# Substitutions in a minibinder against a Longimicrobium protein

The target is a putative nucleic acid-binding protein from Longimicrobium.

Target sequence: MSNYVIDTQLYVRAIRNRAEYEKLRAFTSAFSPSVYLCSVVAQELLAGSRPEEKRELMRTYIEPFEDLGRTVVPTHWEWRKAGTVLNGLRARGYTITAAFTNDVLIACTANQIGAEVIHDNFRDYHAIQQLVRFRHRTGYPTRDAEAAAPTAG

Starting minibinder, 71 residues: DLFDRIRARARRIRADADASFDKRLERIAEWVADVEAEVGDGGDDKALGFLQLLADFMTADIEQERRRRRR

Folding the sequences together gives this model.
């Protein structure tokens, strides 16, 4: 079974929209043992939170992962790789923003644990994928799609 | 508060390392059922999400430990 890292924007949507929360909840209900919180995602969530969201954010979206050792953090090697990727993106004419920099770090850090990045920003993650091997997808996988995946034997 | 009680019971279940794997899994199931009964239909669905994540992580840790000991 794959490991997964959920991109920041999907958590933000879940905090602010009931239908998006239900999608996140259905996914974690089926896949949670394989879901990790990337520390880059955590810092974006905290930095972007509204005052009224802070308690829910900590209790629902950060503390469970911290409490049970389900966080992943960039090491020096992920930071170094991110620098190389950002240089390559700039050379290809992309404008490097803080948000794009964080996406690169998320991709490199997810790769540390073989995780697929779940997002709703195909353009940016596809661009990053041209410069570093990692897996990403738009939207949450379902149990039926994963059960249908081919096996080697 | 409910979140604090959920965490406290999670800690108590995790602290009893002498219990068998099956007993610990049973305690997790009882804990989940107790919280779901307390919250009820239309209750605090964020607390239920918190519960489910903790329970799933704890179950996965127990199953991983069980696999290691079979070697």
């Amino acid at each position: 079974m794959s490991n997964y890292v959920i991109d920041t924007q999907l958590y933000v949507r879940a905090i602010r929209n009931r239908a998006e929360y239900e999608k996140l909840r259905a996914f974690t209900s089926a896949f949670s043992p394989s879901v990790y919180l990337c520390s880059v995602v955590a810092q974006e969530l905290l930095a972007g939170s509204r005052p009224e969201e802070k308690r829910e954010l900590m209790r629902t979206y950060i503390e469970p992962f911290e409490d049970l050792g389900r966080t992943v953090v960039p090491t020096h090697w992920e930071w170094r790789k991110a620098g190389t990727v950002l240089n390559g993106l700039r050379a290809r004419g992309y404008t490097i923003t803080a948000a794009f920099t964080n996406d690169v770090l998320i991709a490199c850090t997810a790769n540390q644990i073989g995780a697929e990045v779940i997002h709703d920003n195909f353009r940016d993650y596809h661009a990053i994928q041209q410069l570093v091997r990692f897996r990403h997808r738009t939207g949450y996988p379902t149990r039926d799609a994963e059960a249908a995946a081919p096996t080697a034997g | 508060d409910l979140f604090d009680r959920i965490r406290a019971r999670a800690r108590r279940i995790r602290a009893d390392a002498d219990a068998s794997f099956d007993k610990r899994l049973e305690r997790i199931a009882e804990w989940v059922a107790d919280v779901e009964a307390e919250v009820g239909d239309g209750g605090d669905d964020k607390a239920l999400g918190f519960l489910q994540l903790l329970a799933d992580f704890m179950t996965a840790d127990i199953e991983q430990e069980r696999r290691r000991r079979r070697r």

All structures here, and the direction of every change in binding, are computed predictions that have not been confirmed by measurement.

1. Lys46Phe, in helix 3 of the binder, is predicted to be harmful. The lysine rests against the target's Tyr21 and forms a salt bridge with its Glu56. Phenylalanine touches both residues but has no charge to offer the glutamate, and the ring apparently cannot make up for the lost ion pair. The starting sequence remains the working design.

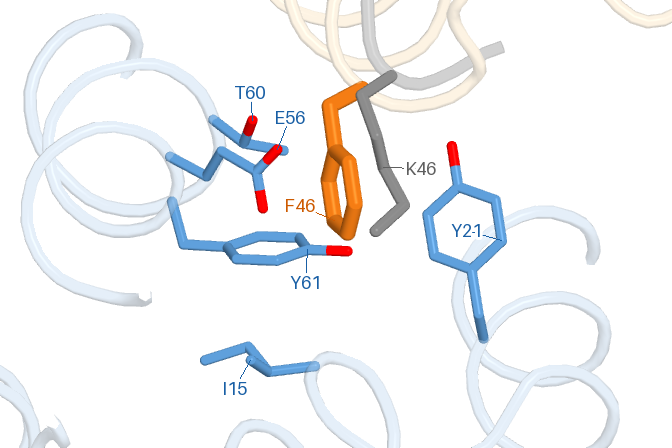
Lys46Phe, with the old side chain in gray, the new one in orange, and target residues including Tyr21 and Glu56 in blue. Each close-up shows one of several predicted models, with close polar atoms joined by dashes; the discussion ignores those that don't recur across predictions.

2. With Asp45Asn and Leu48Tyr, both in helix 3, the mutant is far less likely to bind, by the model. In the working design, Asp45 pairs with target Arg18 and makes a backbone hydrogen bond to target Tyr21, while Leu48 only grazes target Arg25. The mutant cannot be placed reliably on the target, so there are no new contacts to interpret, and neither substitution can be blamed alone.

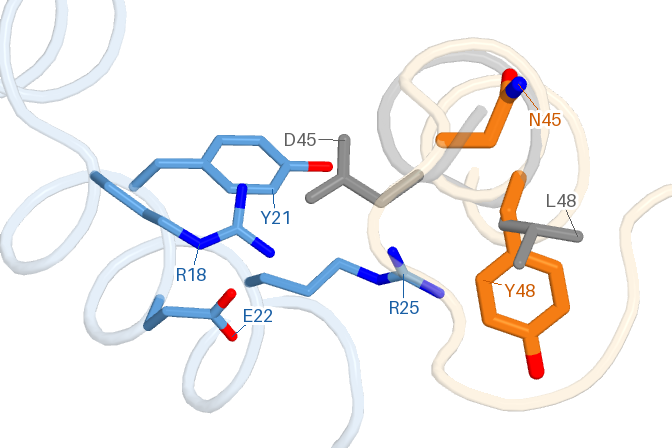
Asp45Asn and Leu48Tyr, laid onto the working design's pose beside target Arg18, Tyr21, Glu22 and Arg25.

3. Arg11Lys in helix 1 and Asp45Tyr in helix 3 are together predicted to be advantageous. Position 11 has no lasting contact with the target either way. Tyr45 gives up the salt bridge to target Arg18, but lies against that arginine and target Tyr21, keeping the backbone hydrogen bond. It also removes a negative charge from beside target Glu22. Better packing and less repulsion are plausible reasons, although Lys11 may contribute. Both substitutions enter the working design.

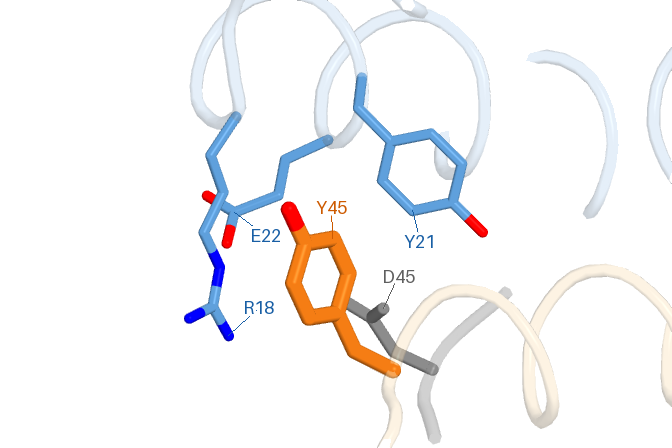
Asp45Tyr with target Arg18, Tyr21 and Glu22.

4. The Tyr45Gln mutant is predicted to bind much more weakly. Glutamine only brushes target Tyr21, losing the backbone hydrogen bond and the ring's packing against target Arg18 and Tyr21. Since glutamine is also neutral, avoiding a negative charge here seems insufficient. The broad, flat surface of tyrosine probably matters in its own right.

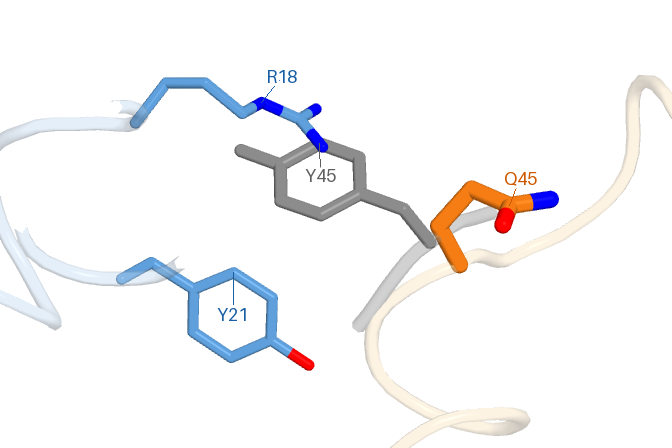
Tyr45Gln beside target Arg18 and Tyr21.

5. Phe3Val, near the start of helix 1, makes the design less likely to bind, by the model. Both side chains lean on target Arg59, and the binder's Phe50 even gains contact with target Thr60, so the contacts alone do not explain the result. One possibility is that the short, branched valine covers less of the arginine than a ring does.

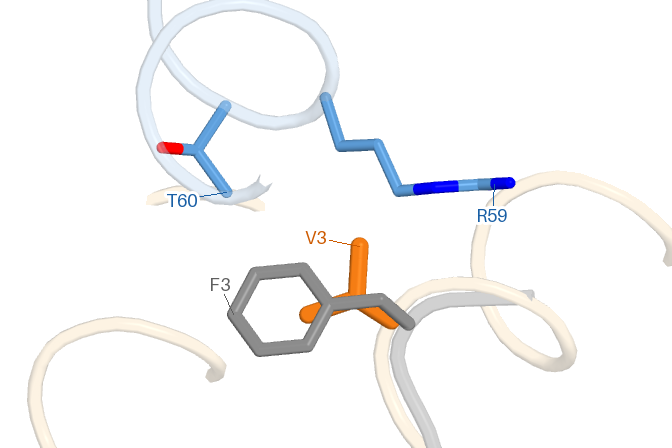
Phe3Val with target Arg59 and Thr60.

6. Combining Asp1Tyr at the N-terminus with Asp4Arg in helix 1 is predicted to be damaging. Asp1 forms salt bridges with target Arg55 and Arg59, and Asp4 also pairs with that Arg59. Neither replacement holds a steady contact. The likely cost is lost charge complementarity at this basic patch, perhaps worsened by the added arginine, though the share of each substitution is unknown.

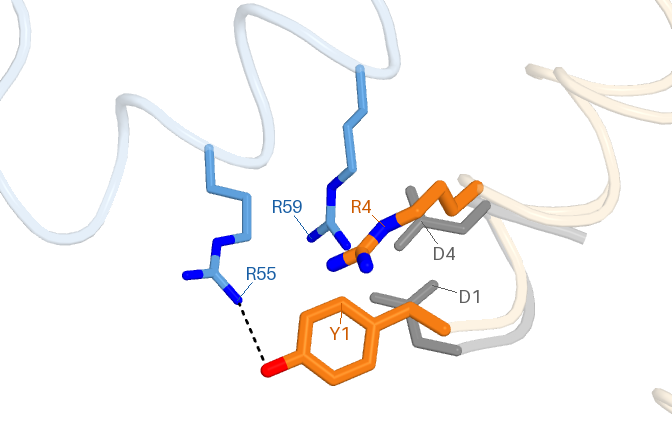
Asp1Tyr and Asp4Arg with target Arg55 and Arg59.

7. Phe3Gln in helix 1 plus Lys46His in helix 3 gives a mutant predicted to bind far more weakly. Gln3 still lies along target Arg59. His46 keeps a hydrogen bond to the backbone of target Ile15, packs against that residue and adds a backbone hydrogen bond to target Thr60. However, it loses the packing on target Tyr21 and the salt bridge to target Glu56. Histidine is mostly uncharged at neutral pH, so this echoes mutant 1, but removing the Phe3 ring may also count.

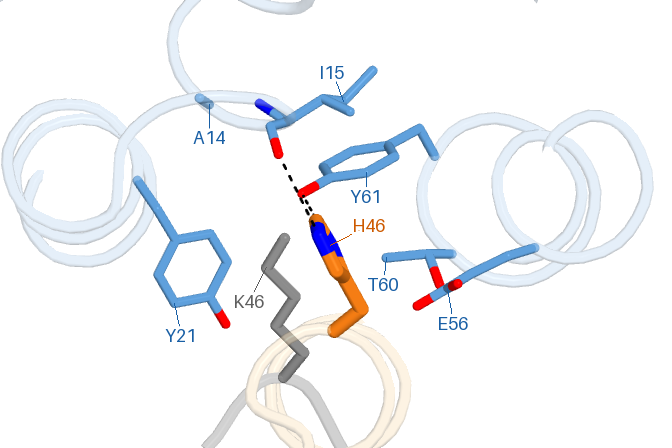
Lys46His among target residues including Ile15, Tyr21, Glu56 and Thr60.

8. Arg14Glu, a charge reversal in helix 1, is predicted to be harmful. The arginine donates a hydrogen bond to the backbone of target Asp67 and rests on target Leu68. Glutamate cannot donate that bond and scarcely reaches the leucine. It also brings a negative charge toward an acidic stretch of the target, which may add to the penalty.

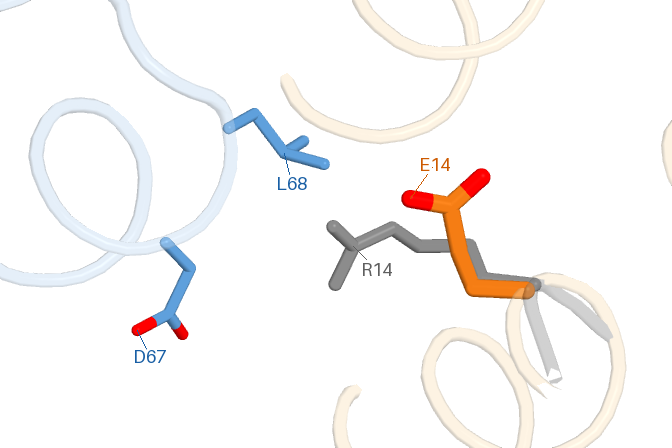
Arg14Glu next to target Asp67 and Leu68.

9. A mutant carrying Arg14Asn in helix 1 and Gln52Phe in helix 3 is less likely to bind, by the model. The short asparagine loses the bond to the backbone of target Asp67 and most of the contact with target Leu68. Phe52 settles against target Arg25, which glutamine only skimmed, and the binder's Leu54 picks up target Leu68. Given mutant 8, the loss of Arg14 may outweigh this new packing, but Phe52 is not tested alone.

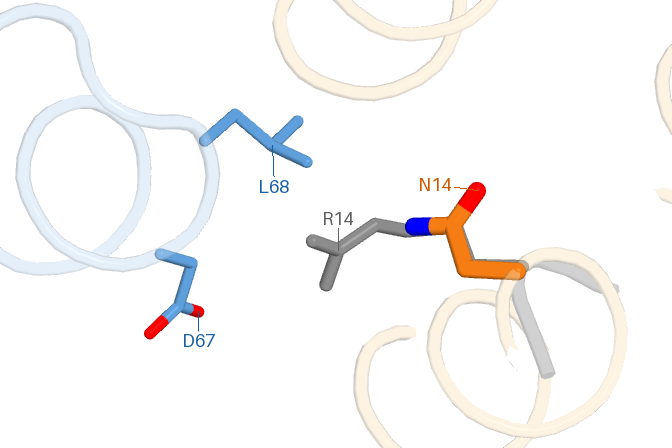
Arg14Asn next to target Asp67 and Leu68.

10. Asp4Glu in helix 1, paired with Leu48Pro in helix 3, is predicted to be severely damaging. The working design has Asp4 bridging to target Arg59 and Leu48 lightly touching target Arg25, whereas the mutant yields no trustworthy bound arrangement. Glutamate preserves the charge, while proline lacks the amide hydrogen needed for helical hydrogen bonding. A disturbed helix 3 is therefore the more natural suspect, though this pair cannot establish it.

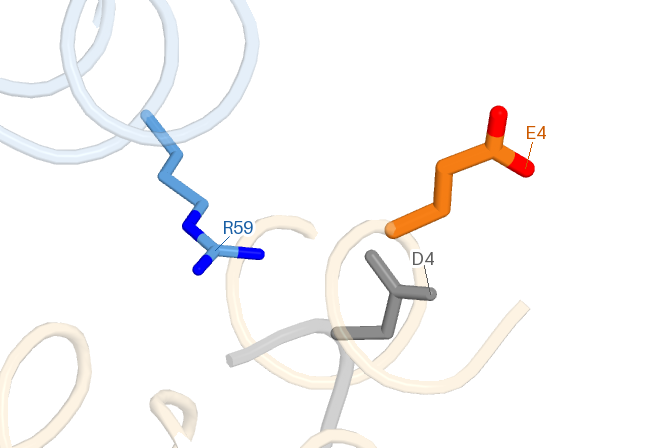
Asp4Glu with target Arg59.

11. Asp56Ser, in helix 3, is predicted to be tolerated, with essentially no change in binding. The aspartate packs against target Ser32 and hydrogen-bonds to it, while serine hardly reaches it. The salt bridge from binder Asp1 to target Arg55 also disappears. These interactions seem dispensable here, but with nothing gained, the working design keeps Asp56.

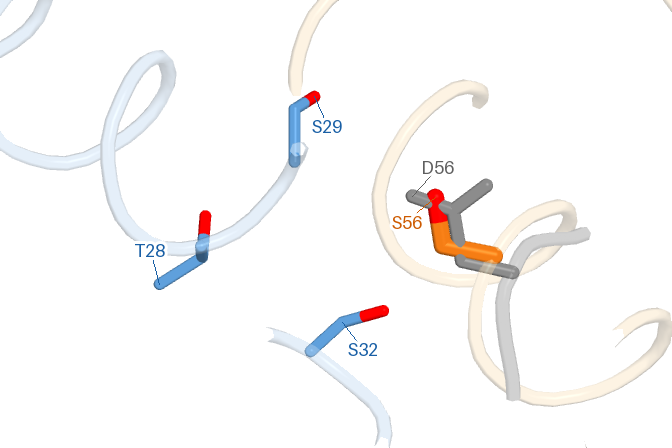
Asp56Ser with target Thr28, Ser29 and Ser32.

12. With Phe57Leu in helix 3, the design is predicted to bind more weakly. Phenylalanine sits among the target's Ser32, Pro64, Phe65, Leu68 and Arg70. Leucine retains the other contacts but no longer reaches target Pro64 or Phe65. Both side chains are hydrophobic, which suggests that this site also needs the size and shape of the ring.

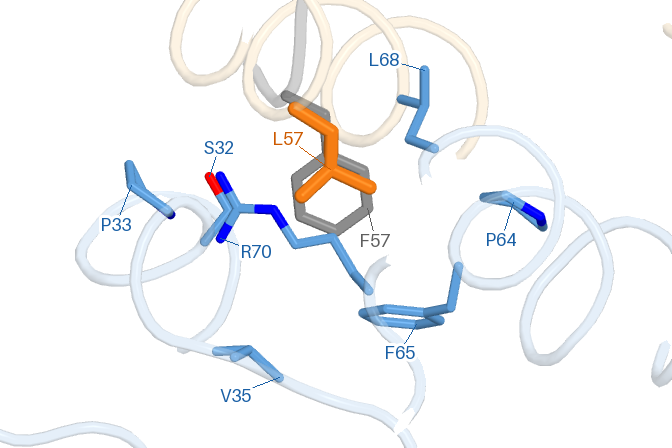
Phe57Leu among target residues including Ser32, Pro64, Phe65, Leu68 and Arg70.

13. Tyr45Ser and Leu54Tyr, both in helix 3, leave the design about as likely to bind as before, by the model. Ser45 trades the ring's packing and the backbone bond for a hydrogen bond to target Arg18. Leu54 rests only on target Pro64, whereas Tyr54 also covers target Asp67 and Leu68 and hydrogen-bonds to the aspartate. Elsewhere, binder Arg14 shifts its packing from target Leu68 to Asp67, and binder Lys46 and Leu53 lose packing on target Glu56 and Phe65, respectively. A loss and a gain may be cancelling. The working design stays as it is.

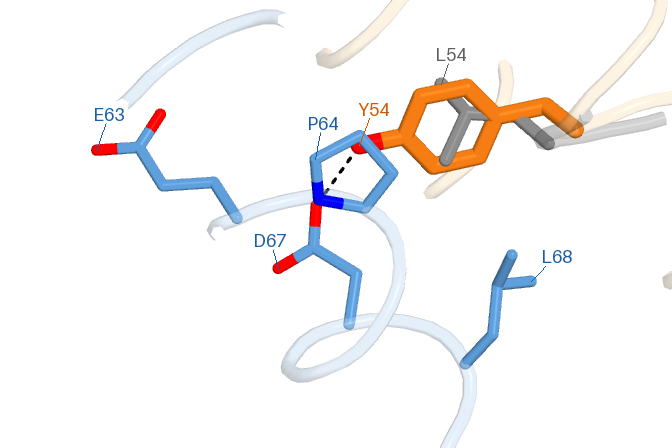
Leu54Tyr with target Glu63, Pro64, Asp67 and Leu68.

14. Leu48Ser, in helix 3, is predicted to be very harmful. Leucine makes only glancing contact with target Arg25 and serine has no steady contact, which hardly explains so large an effect. Leu48 may instead support the binder's own fold or the position of helix 3. That would also fit mutants 2 and 10, which put tyrosine and proline here.

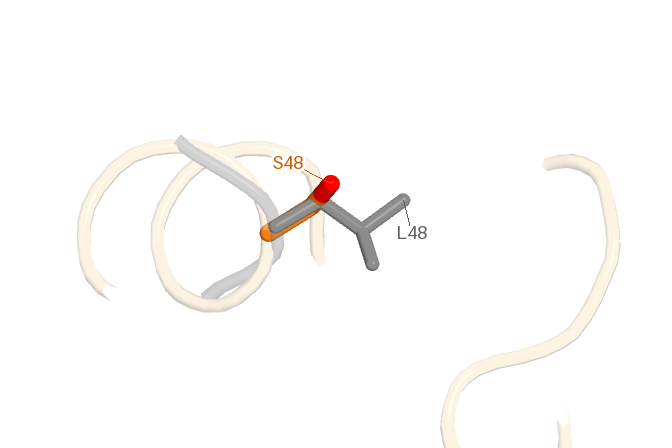
Leu48Ser, with no target residue near enough to be drawn.

15. The single mutant Leu54Tyr is predicted to bind more tightly. Tyrosine again extends the packing from target Pro64 to Asp67 and Leu68, and hydrogen-bonds to the aspartate. A ring with a polar tip seems well suited to this partly hydrophobic, partly acidic surface. Other contacts shift: for example, binder Phe3 reaches target Thr60, while binder Asp56 loses its hydrogen bond to target Ser32. The comparison with mutant 13 suggests that Tyr45Ser masks this benefit there. Tyr54 joins the working design.

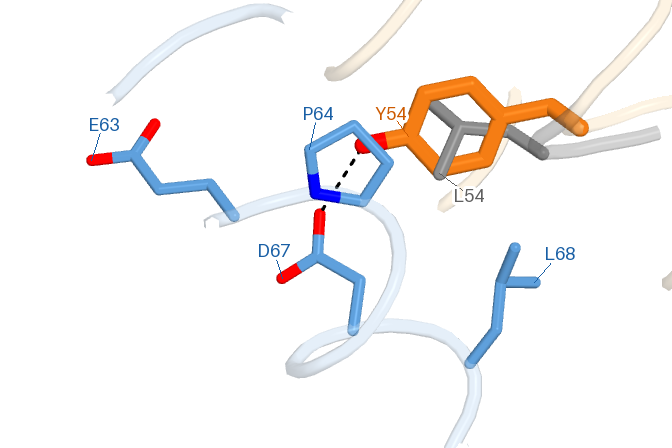
Leu54Tyr beside target Glu63, Pro64, Asp67 and Leu68.

16. Phe50Thr, in helix 3, makes the design more likely to bind, by the model. Phe50 lies against target Thr60 and Pro64 and has a backbone hydrogen bond to target Tyr21, while threonine only skims these residues and target Arg59. Elsewhere, hydrogen bonds appear from binder Arg14 to the backbone of target Asp67 and from binder Gln52 to target Arg25. Binder Tyr45 replaces Lys46 in a backbone bond to target Tyr21, and binder Phe3 leaves target Thr60. The local contacts do not explain the gain, but a smaller side chain may let the neighbours seat better. The working design takes Thr50.

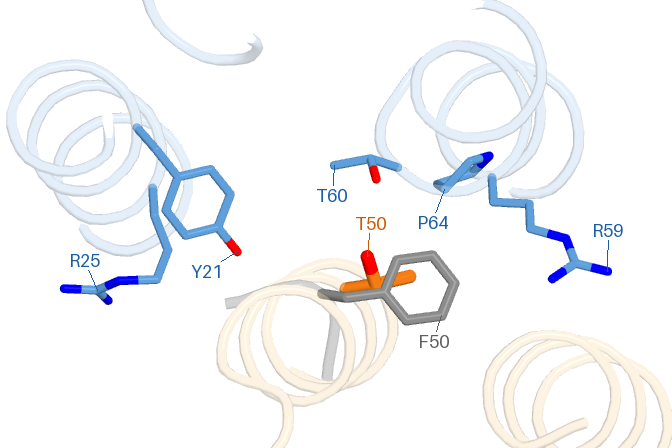
Phe50Thr with target Tyr21, Arg25, Arg59, Thr60 and Pro64.

The best design overall is mutant 16, which carries Arg11Lys, Asp45Tyr, Phe50Thr and Leu54Tyr. It is predicted to bind much more tightly than the starting design, and its interface is modelled with confidence.

Final sequence: DLFDRIRARAKRIRADADASFDKRLERIAEWVADVEAEVGDGGDYKALGTLQLYADFMTADIEQERRRRRR

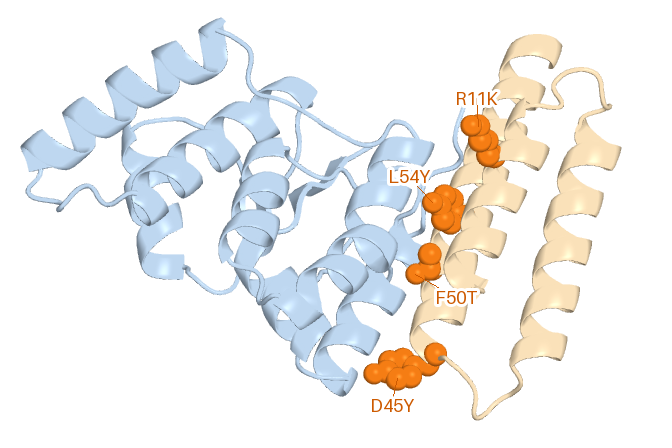
The whole final complex, with the target in pale blue, the binder in pale orange and the side chains that differ from the start as orange spheres.

Against this target, the predictions favor aromatic side chains at particular sites along binder helix 3. Tyr45 covers target Arg18 and Tyr21, Tyr54 spans target Pro64, Asp67 and Leu68, and Phe57 fills the site around target Pro33, Val35 and Phe65. Bulk is not favored everywhere, since threonine does better than phenylalanine at binder position 50, at least alongside Tyr54. Binder position 56 tolerates serine in place of aspartate.

Around these rings, the predictions favor complementary charges and hydrogen bonds: an acidic N-terminus facing target Arg55 and Arg59, with binder Phe3 against the latter, binder Lys46 paired with target Glu56, and binder Arg14 reaching the backbone of target Asp67. The final model also has salt bridges from binder Arg7 to target Glu63 and Asp67, and from binder Asp61 to target Arg70, although no mutant tests them. The changes to avoid in the binder, by the model, are removing the rings at positions 3, 45 and 57, giving up the positive side chains at 14 and 46, stripping both N-terminal aspartates, and replacing Leu48, which appears to matter despite having so little contact with the target.